Shaping a minibinder against a Desulfurococcus O-methyltransferase

This site poses a problem of mixed chemistry. Its largely helical surface sets tyrosines, a methionine and valines among lysines, arginines and asparagines, so a binder must cover greasy patches while accommodating the charged and polar groups beside them. The target is an O-methyltransferase from Desulfurococcus sp., and the binder has 63 residues.

Target sequence: MCYSNGLLKYLNYLEKASDRMFIPRIDREDGLALYTLVSMLVENKRSFTAVDAGAGVGYSTLWIVASLDALCVKGVVYAVERNRGRYEVLKRNFENVKSKCVEVKLVNQDALDFIKAFGDGEIDFVFVDIDKHAYRQFFNEAVKKVRPRGAIAFHNAYVDEVAKSFKDVMSGESGFVATIIPTQEGILLVRIP

Starting binder: MDELFDELDEIMDEYADIIRARGDDFDKSLDIDSKAAGVVDDEEGMEELIEDARELLEEARAR

Predicted complex (target, then binder):
């Protein structure tokens, strides 16, 4: 099977389909940021492991998958969603998604519990869009699981709770390099040293 | 293929309006939408899916 822009066509369609059903999703500009970040993080790697924590119905997951698929990188992408209703839609949306290079694993679990199961340094990239009060606790676990020079990205960076709880990370005093990608809602991007 | 996706979207938009006005669930909409993933590079398959979507819309209109 040849890889093409087919996943991007489905992604564009799913964006509209989600809006028809009033299903929350990240903005397209957030998705483009994820697509670009993943493509750059791949570098010369032959394999790539990503986690979409708080995958919802899979719109953000598709951006990550499409990025790896376009490069035909041997990828594993975990789409983690604790809400059973959203998880059932996620399952439906991925039922017919095919990629030669990328395996998508759908997980109905709390993202914090799920991330703890990884060994140190096993993950290349994590995108986080869970309850904002859990972001810091999630970061504390995920930082152990993401490889050196990997990254963790948090949606809704401009929310006060997020800004306050990551002050040490943003200041550089904790040894992390971090920035906010200025999409409408903001993406807090943290590089793991 | 872009034009076929646009056509499918237009059909499903109208179907969604009917379903929303009645308070019906979106299970059949999800069924059609998810199948689009399987035919992204298959114009014949997409045309068949569009026909399925038209049938769904006509059934909704008749109620």
């Amino acid at each position: 099977m040849c890889y093409s822009n087919g996943l991007l066509k489905y992604l564009n369609y799913l964006e509209k389909a989600s809006d028809r059903m009033f299903i929350p999703r990240i903005d397209r500009e957030d998705g483009l940021a994820l697509y670009t970040l993943v493509s750059m993080l791949v570098e010369n790697k032959r394999s790539f492991t990503a986690v979409d924590a708080g995958a919802g119905v899979g719109y953000s997951t598709l951006w990550i998958v499409a990025s790896l698929d376009a490069l035909c990188v041997k990828g594993v992408v975990y789409a983690v969603e604790r809400n059973r209703g959203r998880y059932e839609v996620l399952k439906r949306n991925f039922e017919n998604v095919k990629s030669k290079c990328v395996e998508v694993k759908l997980v109905n679990q709390d993202a914090l519990d799920f991330i703890k199961a990884f060994g140190d340094g096993e993950i290349d990239f994590v995108f986080v869009d869970i309850d904002k009060h859990a972001y810091r606790q999630f970061f504390n676990e995920a930082v152990k699981k993401v490889r050196p020079r990997g990254a963790i990205a948090f949606h809704n960076a401009y929310v006060d709770e997020v800004a306050k709880s990551f002050k040490d990370v943003m200041s550089g005093e904790s040894g992390f390099v971090a920035t906010i990608i200025p999409t409408q809602e903001g993406i807090l991007l943290v590089r793991i040293p | 293929m872009d034009e076929l996706f646009d056509e499918l979207d237009e059909i499903m938009d109208e179907y969604a309006d009917i379903i929303r006005a009645r308070g019906d669930d979106f299970d059949k909409s999800l069924d059609i939408d998810s199948k689009a993933a399987g035919v992204v590079d298959d114009e014949e398959g997409m045309e068949e899916l569009i026909e399925d979507a038209r049938e769904l819309l006509e059934e909704a209109r008749a109620r």

At the start, the binder's first helix runs along target K9, Y13, K16 and R20, while its second reaches target Y10, Y13, M21, R92 and N96. Every change is made in the binder, and each mutant is built on the running best and compared with it. All structures and binding effects here are computed estimates, untested by experiment.

1. Should the binder carry F5Y, its predicted affinity for the target will fall. In the first helix, the tyrosine lies against target K9 and Y13 just as the phenylalanine does, so the contacts do not explain the loss. The added hydroxyl may give up water without finding a partner. F5 stays.

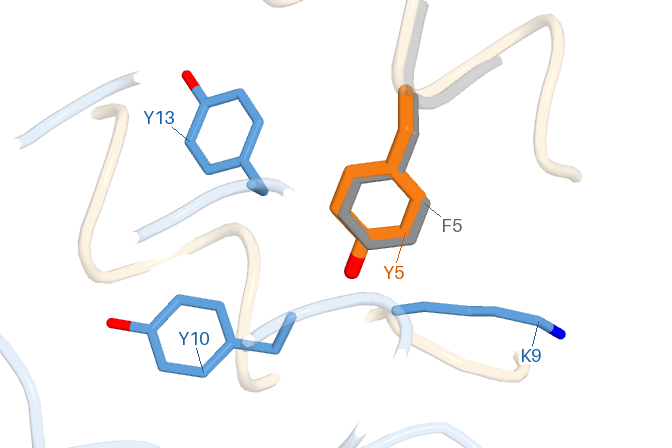
F5Y beside target K9, Y10 and Y13, with the old side chain in gray, the new one in orange and target residues in blue. In every panel, a dashed line is a polar contact in that particular model; the text counts only contacts that most of the models share.

2. In terms of predicted binding, D6E/L30Q/A37L/G38Y is a large step backward from the running best. Q30 adds a hydrogen bond to target R92, and Y38 settles against target N96. However, L37 trades alanine's contact with N96 for target M1, and binder A36 leaves target Y13. Extra bulk may displace the second helix, though no single change can be blamed.

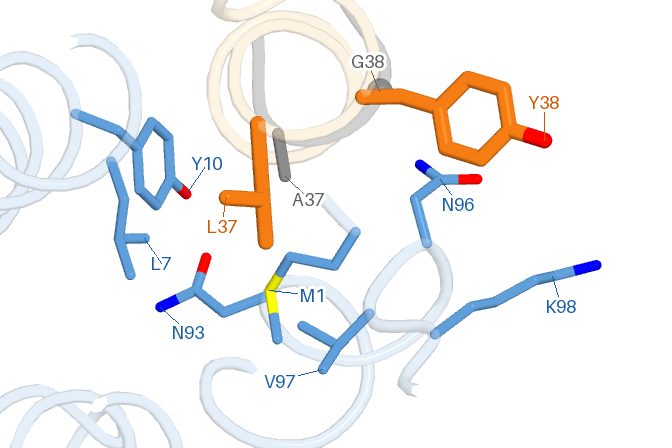
A37L and G38Y near target M1, Y10, N96 and V97.

3. Here's the takeaway for D31W/D33Q/K35N/A37N: predicted binding deteriorates sharply. The mutant cannot be placed reliably on the target, so its contacts are unknown. It removes the acids that pair with target R92 and R20, and puts a polar amide where binder A37 meets target Y10 and V97. Any of these could be costly.

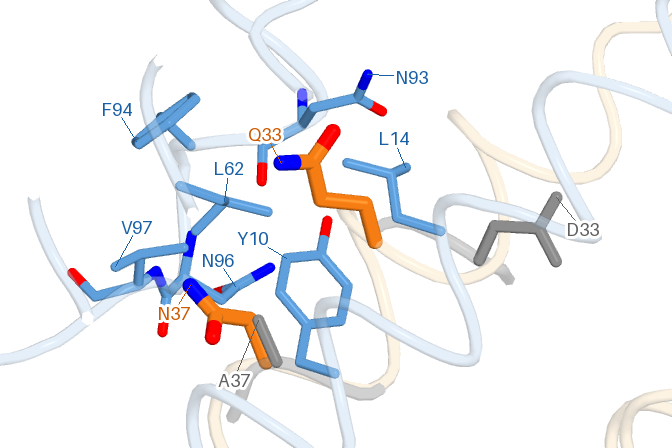
D33Q and A37N, laid onto the earlier design's pose, near target Y10, L14, N93, N96 and V97.

4. Should the binder carry A16V, its predicted affinity will rise. In the first helix, alanine reaches only target R20, whereas valine also reaches target M21. Binder M12 joins in against R20 and S34 gains hydrogen bonds to target R92 and N96, although D13 and L30 each give up some packing. The branched side chain probably fills space beside the methionine and the arginine's hydrocarbon stem. This becomes the running best.

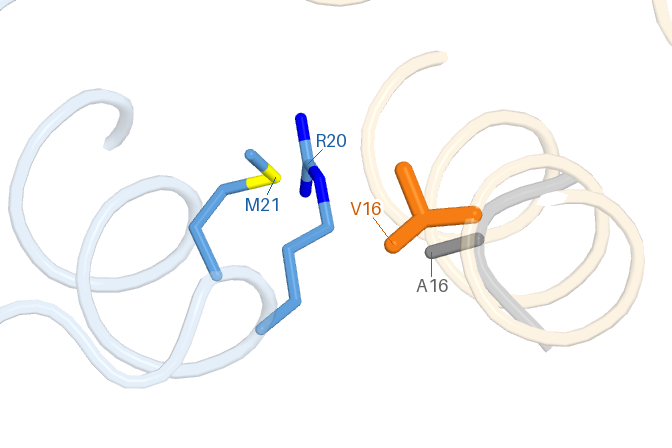
A16V beside target R20 and M21.

5. In terms of predicted binding, F26P/D27G/D33Y falls far behind the running best. No trustworthy bound arrangement emerges. Before the changes, binder F26 covers target M21, D27 pairs with target R92, and D33 links target Y13 and R20. Besides removing those side chains, placing proline next to glycine may disturb the turn into the second helix.

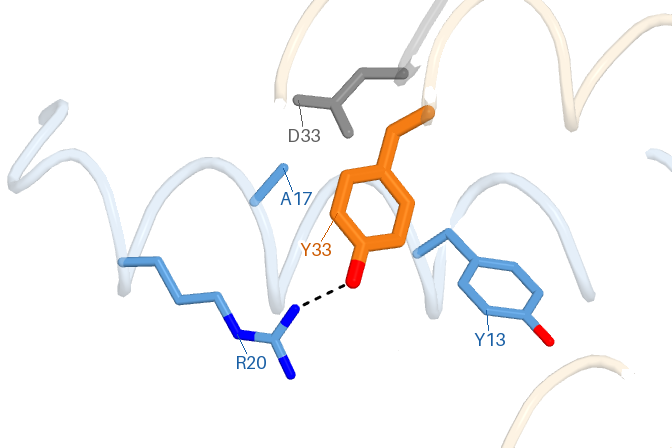
D33Y beside target Y13, A17 and R20.

6. The takeaway for M1D/F26Y/D33E/A36H is that predicted binding deteriorates greatly. Again the binder's placement is uncertain. E33 keeps the charge of aspartate but carries it farther out, and H36 puts a polar ring where alanine fits against target Y10 and Y13. Crowding is plausible, but the changes facing target K9 and M21 could also contribute.

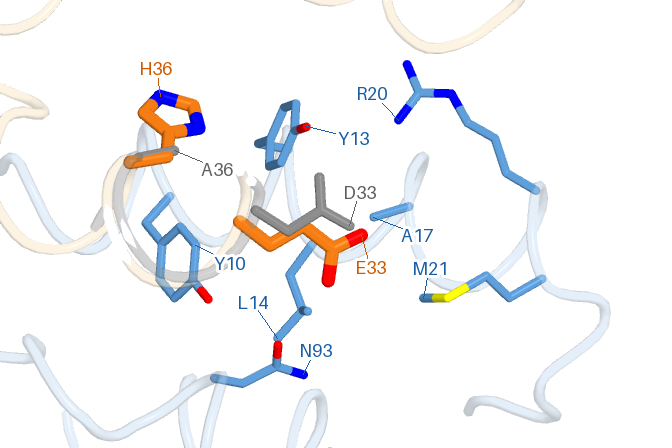
D33E and A36H near target Y10, Y13, A17 and R20.

7. Should the binder carry F5L/M12F/A36K, its expected affinity will drop steeply. With no dependable model of the complex, we can only reason from the old contacts. The mutant removes a ring from target K9 and Y13, adds one beside target R20, and brings a long, charged lysine to the snug spot against target Y10 and Y13.

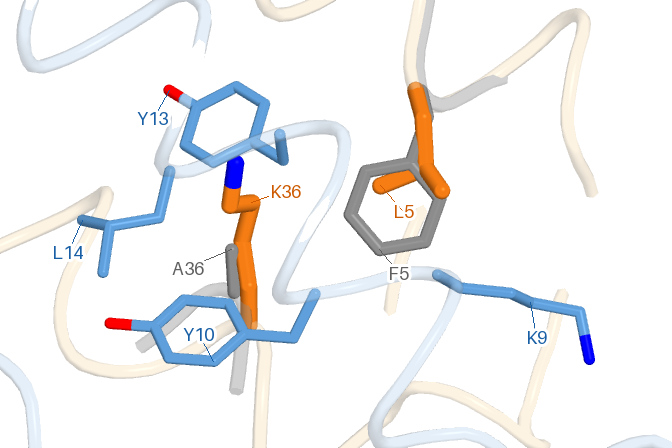
A36K and F5L, laid onto the earlier design's pose, near target K9, Y10, Y13 and L14.

8. For predicted binding, D13Y/F26D/D31R/A37M is a major step backward. Y13 and R31 on the binder forfeit salt bridges to target R20 and R92, respectively, and binder D27 also lets go of R92. D26 only grazes target M21. M37 extends to target L7, but that added contact apparently cannot offset the losses, which include replacing an attractive charge near R92 with a repulsive one.

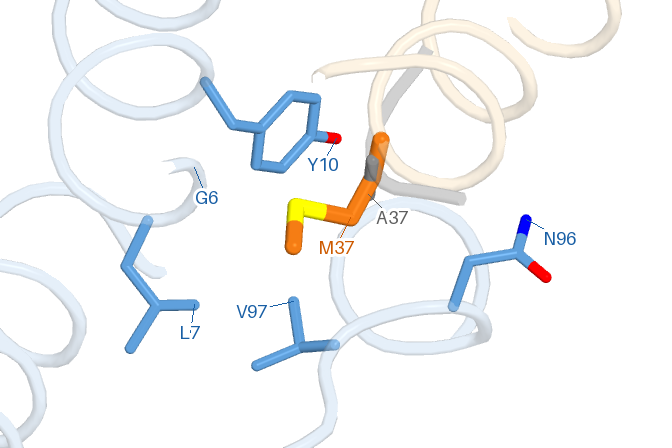
A37M among target G6, L7, Y10, N96 and V97.

9. Here's the takeaway for S29A/S34A/A36V: predicted binding improves. V36 offers more hydrocarbon to the same target tyrosines, Y10 and Y13. A34 gives up serine's hydrogen bonds to target R92 and N96 and rests against R92 instead, while A29 remains at the fringe of target M21 and binder L30 regains that methionine. Closer packing and alanine's preference for helices may both help. All three changes carry forward.

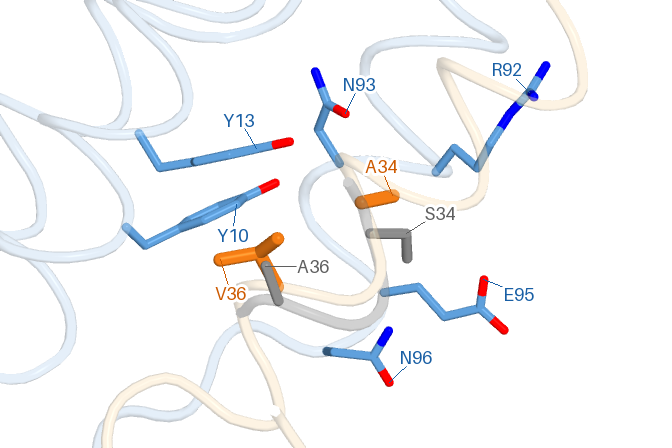
S34A and A36V near target Y10, Y13, R92 and N96.

10. Should the binder carry F5W/R20Q/A34L, its predicted affinity will fall a long way. The modelling finds no convincing placement. Binder R20 had been hydrogen-bonding to the backbone of target R20 and leaning on target F22, a reach that the shorter glutamine may lack. W5 and L34 also enlarge side chains already touching the target.

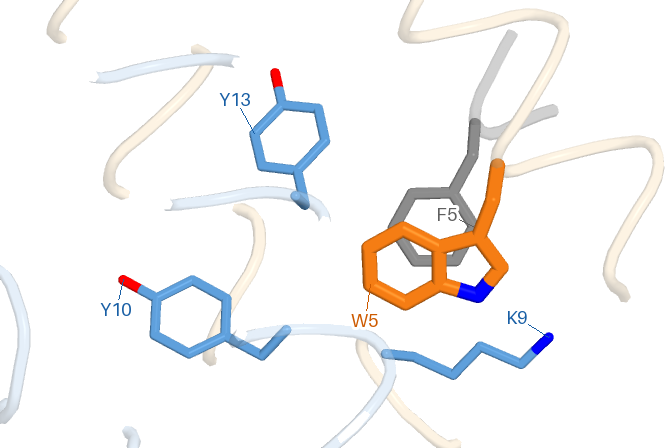
F5W beside target K9, Y10 and Y13.

11. In terms of predicted binding, D33F is a large step backward from the running best. Phenylalanine keeps contact with target Y13 and A17 and adds M21, but loses the hydrogen bond to Y13 and the salt bridge to target R20. That arginine also parts from binder D9 and M12, pairs with D17, and ends up near the like-charged binder R20. This lone change suggests that a small polar group suits position 33 better than a greasy ring.

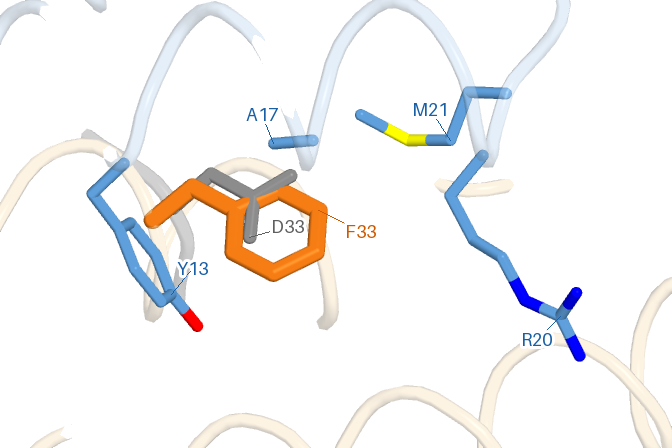
D33F beside target Y13, A17, R20 and M21.

12. For D9E/V16W/F26V, the takeaway is that predicted binding deteriorates. E9 keeps the salt bridge to target K16 but loses the one to target R20. W16 reaches the same target residues as valine, binder M12 loses R20, and V26 no longer holds target M21. The larger side chains appear to buy little.

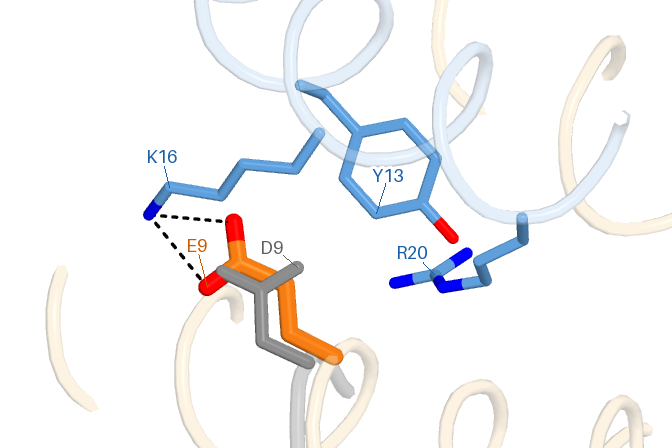
D9E beside target Y13, K16 and R20.

13. Should the binder carry V16A/A34S/V36A, its computed affinity will fall sharply. These changes restore starting residues. A16 loses target M21 and only brushes target R20, A36 offers less surface to the target tyrosines, and binder D31 loses its salt bridge to target R92. Position 34 regains a backbone hydrogen bond to target N96, but the result fits the idea that the earlier nonpolar packing matters more.

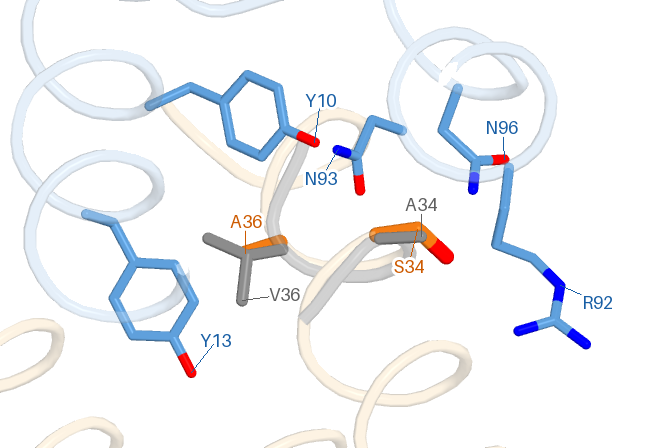
A34S and V36A near target Y10, Y13, R92 and N96.

14. In predicted binding, F5Q/D13N/L30Y/A37W sits far below the running best. W37 spreads onto target G6 and L7 and hydrogen-bonds to the backbone of target N96. Meanwhile, Q5 nearly loses target K9 and Y13, and N13 swaps a salt bridge to target R20 for a hydrogen bond. Y30 keeps leucine's partners. A broader footprint at one position does not guarantee a better interface.

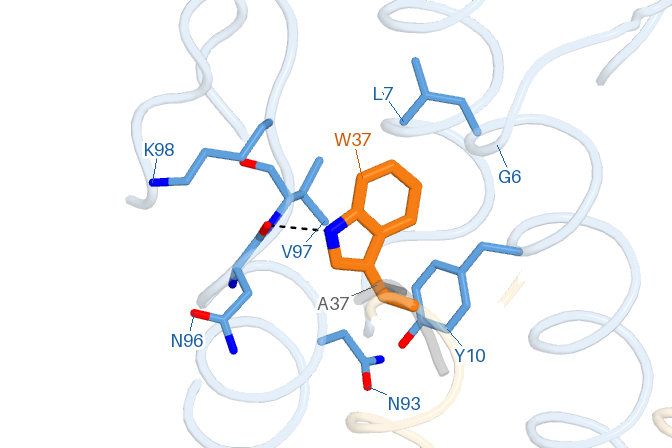
A37W among target G6, L7, Y10, N96 and V97.

15. Here's the takeaway for D9N/D17A/F26E/D33N: predicted binding improves. N9 replaces salt bridges to target K16 and R20 with hydrogen bonds to R20. N33 loses its own bridge to R20 but keeps the hydrogen bond to target Y13. E26 still lies against target M21, now joined by binder A29, and binder A17 makes no lasting contact. Neutral amides may be cheaper to bury than clustered acids, although no change is tested alone. This mutant becomes the running best.

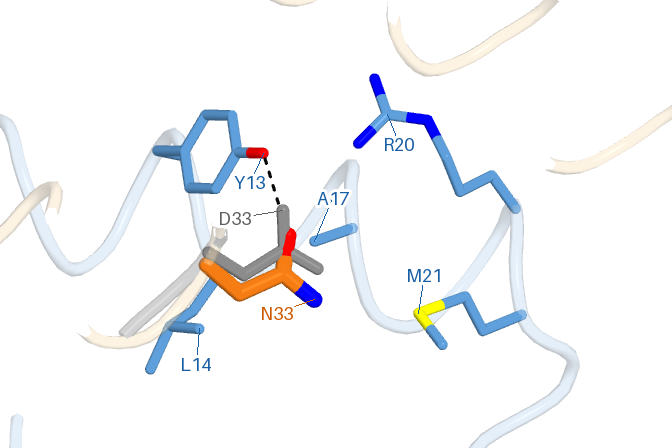
D33N near target Y13, A17, R20 and M21.

16. Should the binder carry F5M/D13L/A34G/K35R, its predicted affinity will fall substantially. M5 retains target K9 but loses Y13, and L13 cannot form a salt bridge with target R20. G34 gives up contact with target R92, as binder D31 loses its bridge there, and glycine may also loosen the helix. R35 stays as peripheral as the lysine.

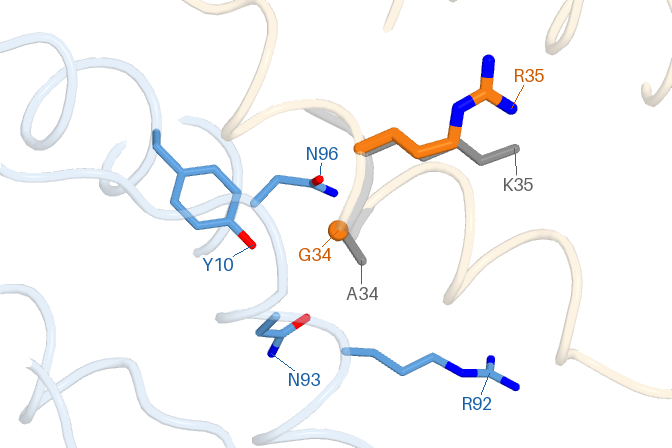
A34G and K35R near target R92, N93 and N96.

17. In terms of predicted binding, D27N/I32L/A34P/V36L is a large step backward. N27 leaves target R92 for M21, L32 makes no steady contact, and L36 keeps both target tyrosines. Binder N33 shifts from target Y13 to N93, and A37 loses target V97. Proline lacks the backbone NH that a helix needs, so P34 may distort this stretch, though the other changes could share the blame.

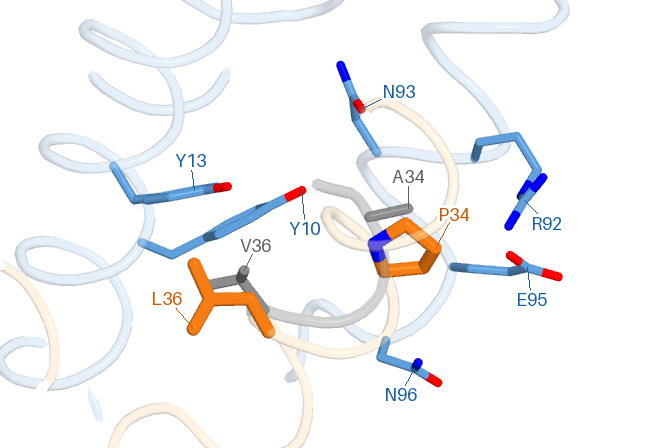
A34P and V36L near target Y10, Y13, R92, E95 and N96.

The best design overall is mutant 15, which carries D9N/A16V/D17A/F26E/S29A/D33N/S34A/A36V and is predicted to bind far better than the start, with a confidently modelled interface.

Final binder: MDELFDELNEIMDEYVAIIRARGDDEDKALDINAKVAGVVDDEEGMEELIEDARELLEEARAR

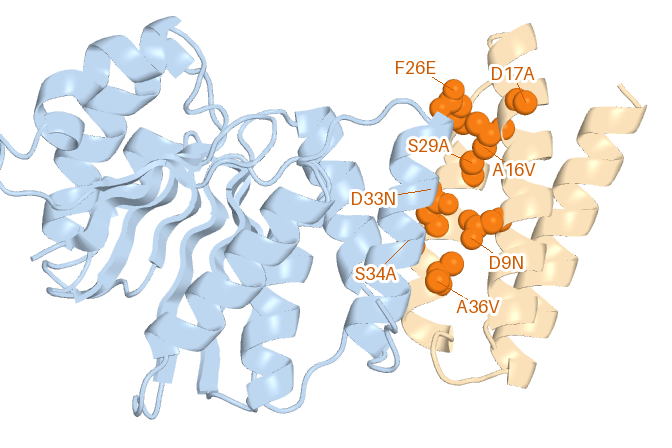
The final complex, with the target in pale blue, the binder in pale orange and side chains that differ from the start as orange spheres.

The predictions favor compact nonpolar side chains at close contacts: binder V16 against target R20 and M21, V36 against target Y10 and Y13, A34 against target R92, and A37 against target Y10, N96 and V97. They also favor phenylalanine at binder position 5, over target K9 and Y13, where even tyrosine does worse. Binder L30 covers target M21 and V89.

Among polar groups, the favored design has binder N33 hydrogen-bonding to target Y13, N9 to target R20, and R20 to the backbone of target M21. It keeps acids at binder 13, facing target R20, and at 27 and 31, facing target R92.

The predictions argue against a bulky ring at binder 33. More tentatively, since these changes come only in combinations, they discourage residues larger than valine at 36 or alanine at 37, glycine or proline at 34, and removal of the acids at 13, 27 and 31.